Minibinder variants against a Bacteroidota glutathione peroxidase

Target, glutathione peroxidase from Bacteroidota: MNKVFLLLSTFLIFTAMTFQNEKELKTIYNFKAKSLDGIDFDFNSLKGKKVLIVNTASECGYTSQYSELEALFKKYGKSGGLVILGFPCNQFGGQEPGSASEIQTFCTKNYGVTFQMMGKIDVKGNQQHPIYKWLTTKEENNKENSNVTWNFNKYLIDEKGQYICHLGSNDSPNCEKIINWLEGK

Starting binder: MSKKIFKNNKNASKESKKKYRKEMDEALKLFDKLDEELEGIFGEEELDKIINKGIKLVDEYLAEKYYGK

Here is the predicted structure of the unmutated complex.
């Protein structure tokens, strides 16, 4: 085996590695978004915590899931082990038409929400927020493709900011899969 | 400003929520299948609007049925 062959093979390996790095294998910590009150949310504050991401609406038959999300947060977030991020979204039936202040008042007054509410965003289509592009695209999250099908879809993210799975509108915040995940089963 | 029946949603019984969620889940699964079957017949944006409107109508119907007065 001569030195020319070794140099060529080393070059090809290096080139392949640089191609792989260009595709950006991201975690949740790579993103930016505003809280519902318009302040930049510090995604580094999520490090070491399990994260549940949910797209929400105030005018949906599933809206009572706010109570279940709040109960989940009170049980598992008190120790600092769970963060819930609620992203209001108007893309499903126009069921979240309100302003940030109207959404905040609704969540607090009707459901006593204390988990982190985020600014209203698009979760699909051409104006999809980068977080939801990451959540729905296997090539970005390194796990699976998914679709946000309606209000109250959930995404589970581990303590290293890595994507775990998608859950639909009918998967209750206290369903077995979520509880087992939170309890390490 | 919301004038929908969703105010009753927060105080809905466990039984009413369970019935709503079961039937709504069945509807969402049906619309997912319709979306797949109609792919290529309508434009993607047009199909999305049709599916979204259909789901909204079912949601409003089921919310009235199980949460309404």
């Amino acid at each position: 085996m001569n030195k020319v062959f070794l140099l060529l093979s080393t070059f090809l390996i290096f080139t392949a590695m640089t191609f792989q790095n260009e595709k950006e294998l991201k975690t949740i910590y790579n993103f930016k978004a505003k809280s519902l009150d318009g302040i930049d949310f510090d995604f580094n504050s999520l490090k070491g915590k399990k994260v549940l991401i949910v797209n929400t609406a105030s005018e949906c038959g599933y809206t009572s899931q706010y109570s279940e999300l709040e109960a989940l947060f009170k049980k598992y977030g008190k120790s600092g082990g769970l963060v819930i991020l609620g992203f209001p979204c108007n893309q499903f039936g126009g069921q979240e038409p309100g302003s940030a202040s109207e959404i905040q008042t609704f969540c607090t007054k009707n459901y006593g929400v204390t988990f982190q509410m985020m600014g209203k965003i698009d979760v699909k289509g051409n104006q999809q927020h980068p977080i939801y592009k990451w959540l729905t695209t296997k090539e970005e999250n390194n796990k699976e493709n998914s679709n946000v099908t309606w209000n109250f879809n959930k995404y589970l993210i581990d303590e290293k900011g890595q994507y775990i799975c998608h859950l639909g509108s009918n998967d209750s915040p206290n369903c077995e899969k979520i509880i087992n995940w939170l309890e390490g089963k | 400003m919301s004038k929908k029946i969703f105010k009753n949603n927060k105080n809905a019984s466990k039984e009413s929520k369970k019935k709503y969620r079961k039937e709504m889940d069945e509807a969402l699964k049906l619309f997912d299948k319709l979306d797949e079957e109609l792919e290529g017949i309508f434009g993607e944006e047009e199909l999305d609007k049709i599916i979204n409107k259909g789901i909204k109508l079912v949601d409003e119907y089921l919310a009235e049925k199980y949460y309404g007065k």

All structures here were computed rather than measured, as was every judgment of whether a mutation raised, lowered or preserved binding.

1. The thing to know about D59L is that it greatly weakened predicted binding relative to the starting binder, our first reference. In binder helix 3, D59 had hydrogen-bonded to the target's G61 backbone and Q95. A leucine side chain can make neither bond, and the variant could not be placed confidently on the target.

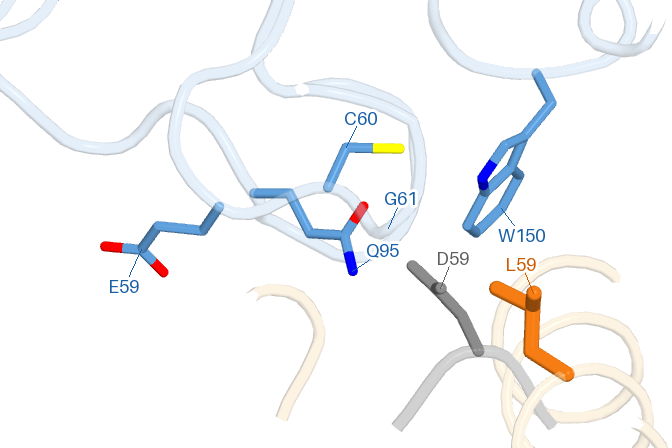
D59L near target G61 and Q95, with the old side chain in gray, the new one in orange and target residues in blue. Each close-up shows one of several predicted models, with close polar atoms joined by dashes; the discussion ignores those that don't recur across predictions.

2. In the D59N variant, predicted binding was much weaker than in the reference, again without a reliable pose. Asparagine is about aspartate's size, but it is neutral and swaps an acceptor oxygen for a donor group. The bonds to target G61 and Q95 probably depended on the carboxylate.

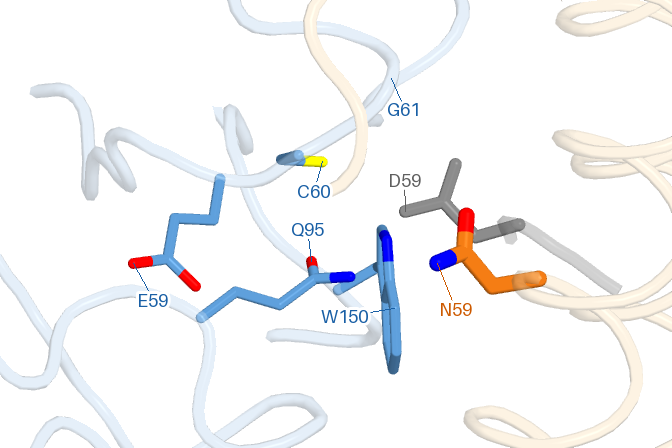
D59N near target G61, Q95 and W150.

3. For the binder carrying Y67R, predicted association was strongly disfavored. Y67, in helix 3, had both lain against target G61 and hydrogen-bonded to its backbone. Glycine leaves the backbone exposed to a flat ring, which flexible, charged arginine presumably could not imitate. No dependable binding arrangement emerged.

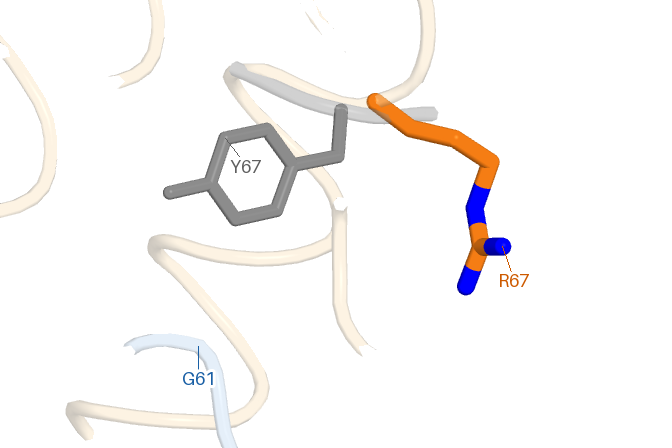
Y67R laid onto the earlier design's pose, beside target G61.

4. R21Y, in binder helix 2, favored predicted binding and became the reference. Arginine had touched target Y62, hydrogen-bonded to S64 and formed a salt bridge with E68. Tyrosine kept Y62, added packing against N170 and hydrogen-bonded to Q65. A ring with a polar tip apparently outweighed the lost polar contacts, even though binder L28 also came off target Y62.

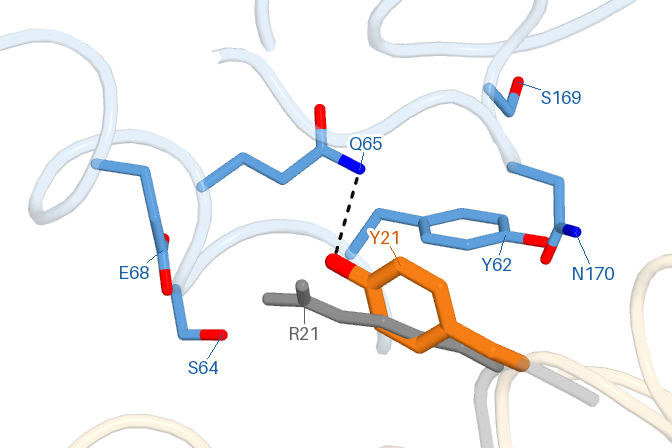
R21Y among target Y62, S64, Q65, E68 and N170.

5. With F6Y, predicted binding stayed about the same, so the mutation was not kept. In the reference, F6 of helix 1 had no consistent target contact. Tyrosine lay along the target's E59, C60 and G61 loop and hydrogen-bonded to Q95, while binder K3 gained a salt bridge to E59. The contacts don't explain why this brought no gain.

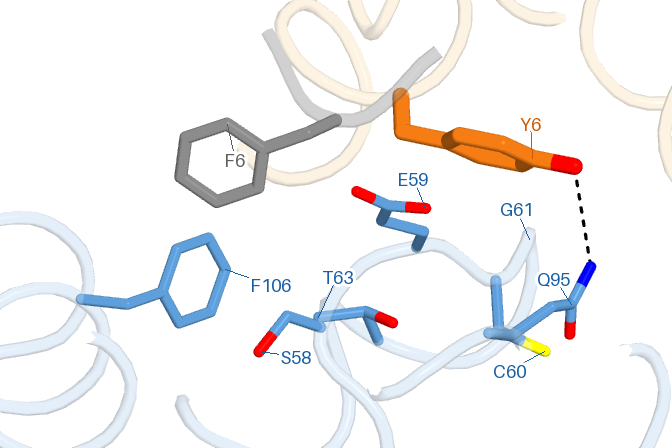
F6Y beside target E59, C60, G61 and Q95.

6. E26K left predicted binding essentially alone and was not carried forward. Neither residue at this helix 2 position held a contact with the target, which probably explains why reversing the charge was tolerated. Elsewhere, binder K3 settled against target E59 and binder L28 returned to target Y62.

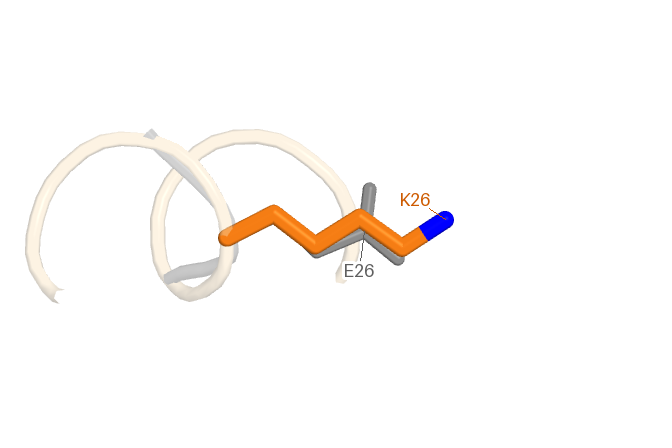
E26K, with no target residue close enough to be drawn.

7. In the N9L variant, predicted binding was about as strong as in the reference, which stayed in place. N9, in helix 1, had hydrogen-bonded to target S64 and the backbone of C60 and G61. Leucine instead packed against G61 and T63, and binder K3 paired with target E59. These new contacts seem to have roughly repaid the lost bonds.

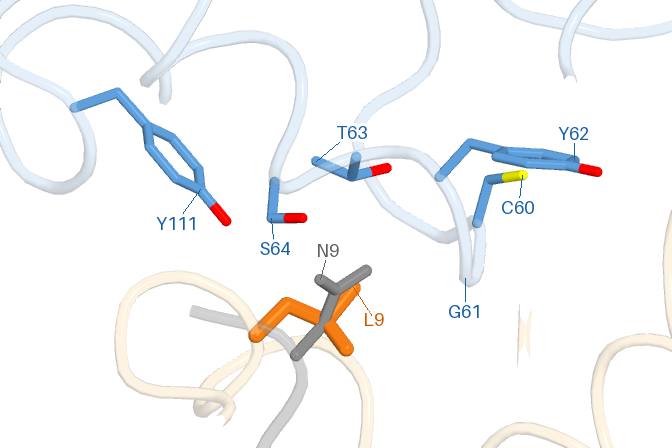
N9L near target C60, G61, T63 and S64.

8. For the binder carrying F6M, predicted association was favored, making it the new reference. Methionine lay against target E59, C60 and G61, where phenylalanine had lacked a steady hold. Binder K7 also reached target E59 and F106, and the backbone of binder N9 bonded to target Y111. Tyrosine had covered the same loop without benefit, so methionine's flexibility may have let helix 1 seat better.

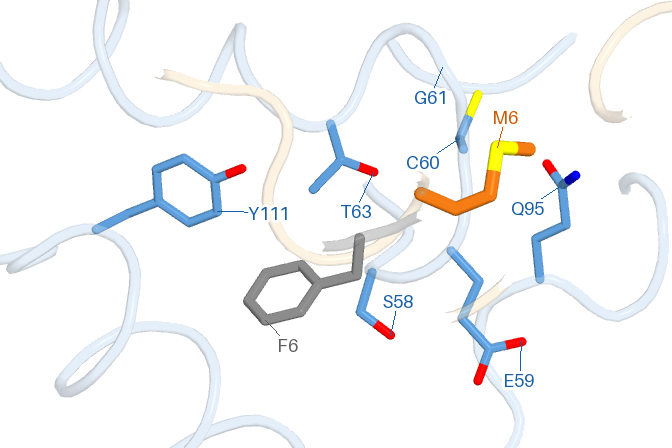
F6M beside target E59, C60 and G61.

9. Together, K3Y, D48Y and D59E disfavored predicted binding and were dropped. In helix 1, Y3 packed against target E59, which lysine had only grazed. In helix 3, Y48 traded a salt bridge with target K124 for a hydrogen bond to the Q91 backbone. The binder's new glutamate kept the bonds to target G61 and Q95 and reached W150, while binder N9 lost bonds to target S64 and Y111. The missing salt bridge is a plausible cost, but no mutation was isolated.

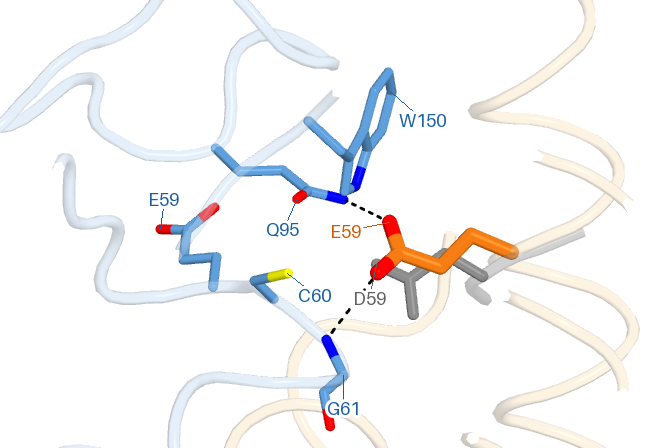
D59E near target G61, Q95 and W150.

10. With M6L, Y21F and N52H, predicted binding deteriorated, so the reference stood. L6 touched only target E59, giving up C60 and G61. F21 kept packing against target Y62 and N170 but had no hydroxyl to bond with Q65. In helix 3, H52 retained contacts with target Q91 and F92 and reached W150, but lost the bond to the G93 backbone. Any of these losses could have contributed.

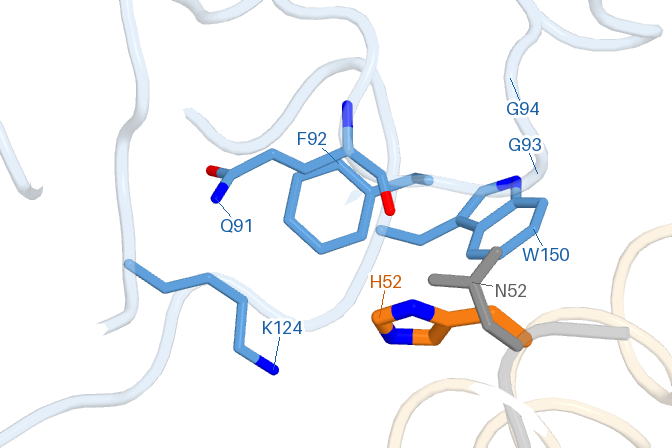
N52H among target Q91, F92, G93 and W150.

11. Y67H weakened the predicted interaction sharply. Histidine still rested on target G61 but lost the backbone hydrogen bond, probably because it lacks tyrosine's reach. Binder M6 also slipped off target E59 and C60. Together with the arginine result, this suggested that the position needed both the ring and its hydroxyl.

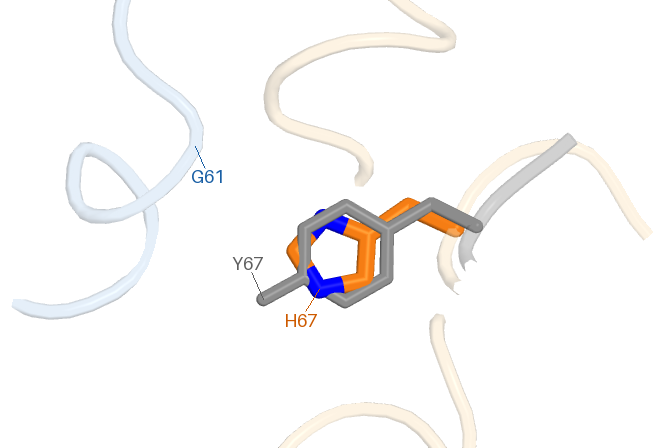
Y67H beside target G61.

12. In the variant combining K3S, K10E and Y21Q, predicted binding was far weaker. S3 lost only a marginal touch on target E59. In helix 1, K10 had bonded to the target's N110 backbone and packed against Y111, whereas glutamate held neither. Q21 kept target Y62 but lost Q65 and N170. Positions 10 and 21 were the likelier causes, though their effects could not be separated.

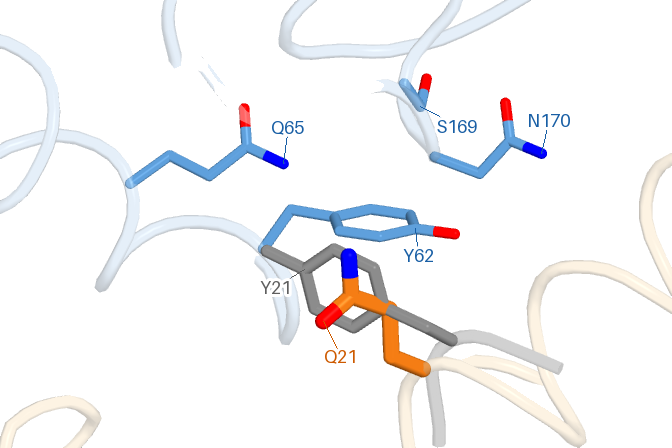
Y21Q near target Y62, Q65 and N170.

13. For the binder carrying N9L, I55L and Y61K, predicted association was favored, and all three entered the reference. L9 replaced a hydrogen-bond network with packing against target G61, T63 and S64. In helix 3, L55 sat on target W150 as isoleucine had, and binder position 61 had no steady contact before or after. Helix 1 contacts shifted too: binder M1 gained target E59 and C60, M6 exchanged C60 for T63, and K7 let go. N9L alone had been neutral in an earlier background, so the gain belongs to the set.

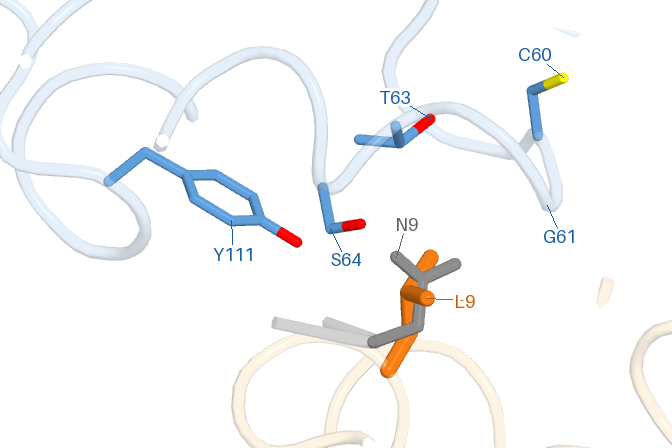
N9L near target G61, T63 and S64.

14. Y20F strongly disfavored predicted binding and left no trustworthy pose. Y20, in helix 2, had packed against target G61 and Y62. Phenylalanine removes only the hydroxyl, which had no identified hydrogen bond to the target, so the contacts don't account for so large a loss.

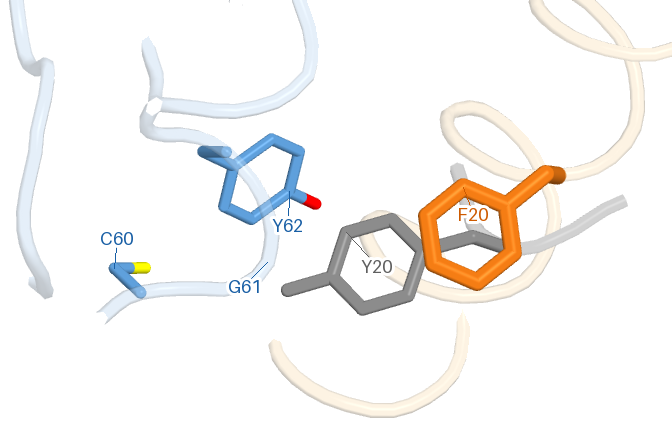
Y20F laid onto the earlier design's pose, near target C60, G61 and Y62.

15. With D25S, predicted binding persisted about unchanged, and the reference was retained. Serine packed against target N170 just as aspartate had, suggesting that this helix 2 contact did not require a charge.

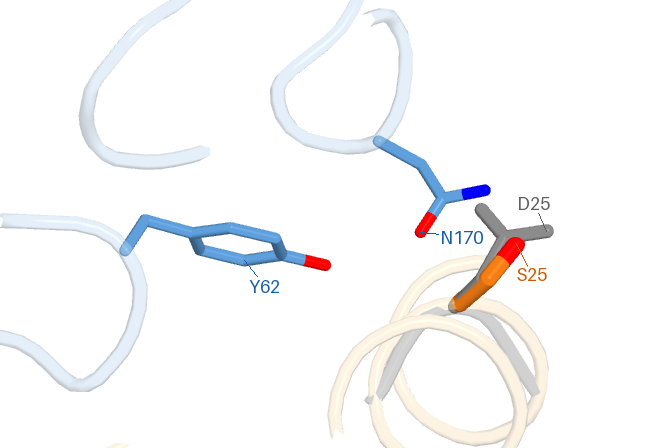
D25S near target Y62 and N170.

16. The combination K10S, D25N and K56L left predicted binding about where it was and was not adopted. S10 kept target Y111 but lost N110, and N25 stayed against target N170. In helix 3, L56 gave up a hydrogen bond to the target's G93 backbone while packing against G93 and Q95. Binder L28 regained target Y62. Either the lysines' bonds were dispensable or the added packing offset them.

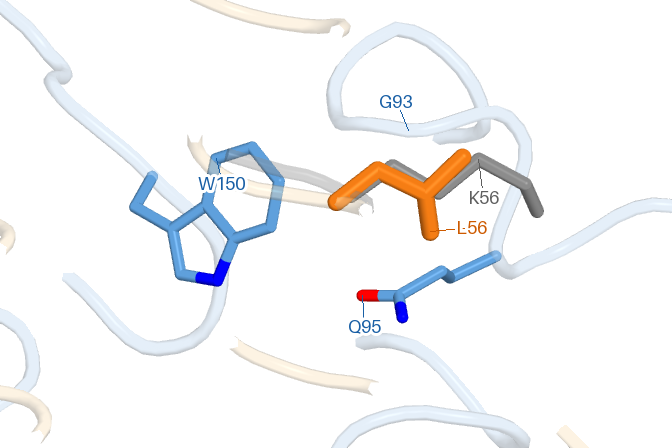
K56L near target G93, Q95 and W150.

17. In the variant with M6F, Y20A and E45I, predicted binding was much weaker than in the reference. F6 lay along target E59, C60 and G61, where methionine had touched E59 and T63, and binder M1 lost its contacts. A20 no longer reached target G61 or Y62. Position 45, in helix 3, had no steady contact with either side chain. Given Y20F, I would suspect Y20A most, though it was not tested alone.

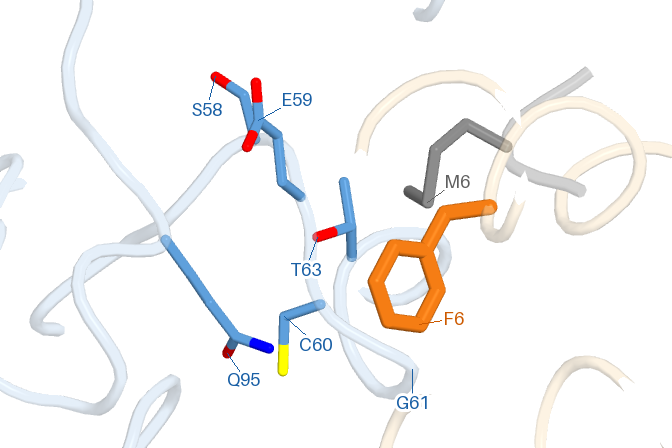
M6F beside target E59, C60, G61 and T63.

The best design overall was variant 13, carrying F6M, N9L, R21Y, I55L and Y61K. It had a confidently modelled interface and was predicted to bind far better than the starting binder.

Final binder: MSKKIMKNLKNASKESKKKYYKEMDEALKLFDKLDEELEGIFGEEELDKIINKGLKLVDEKLAEKYYGK

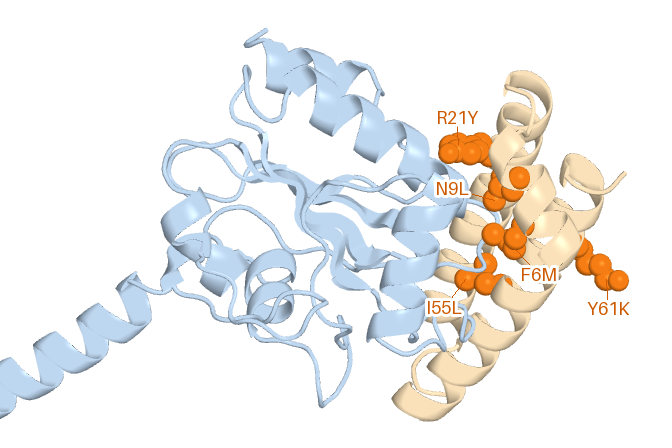
The whole final complex, with the target in pale blue, the binder in pale orange and side chains that differ from the start as orange spheres.

The predictions favor a binder that surrounds the target's G61 and Y62. They call for aspartate at binder position 59, bonding to G61 and Q95, and for tyrosines at positions 20 and 67. Even the conservative D59N and Y20F were very costly. They also favor tyrosine at 21, reaching target Y62, Q65 and N170, and flexible methionine at 6 along the E59 loop. Position 9 accepted either polar bonding or leucine packing.

Around that core, the models placed binder M24, L28 and L55 on target W150, suggesting that these should stay hydrophobic. Binder D48 paired with target K124, and binder N52 bonded to the Q91 and G93 backbone; both were changed only within combinations that fared worse. Binder positions 25 and 26 looked permissive, as did 10 and 56 in one combination. Above all, the predictions argue against removing the carboxylate at binder position 59 or replacing either tyrosine beside target G61.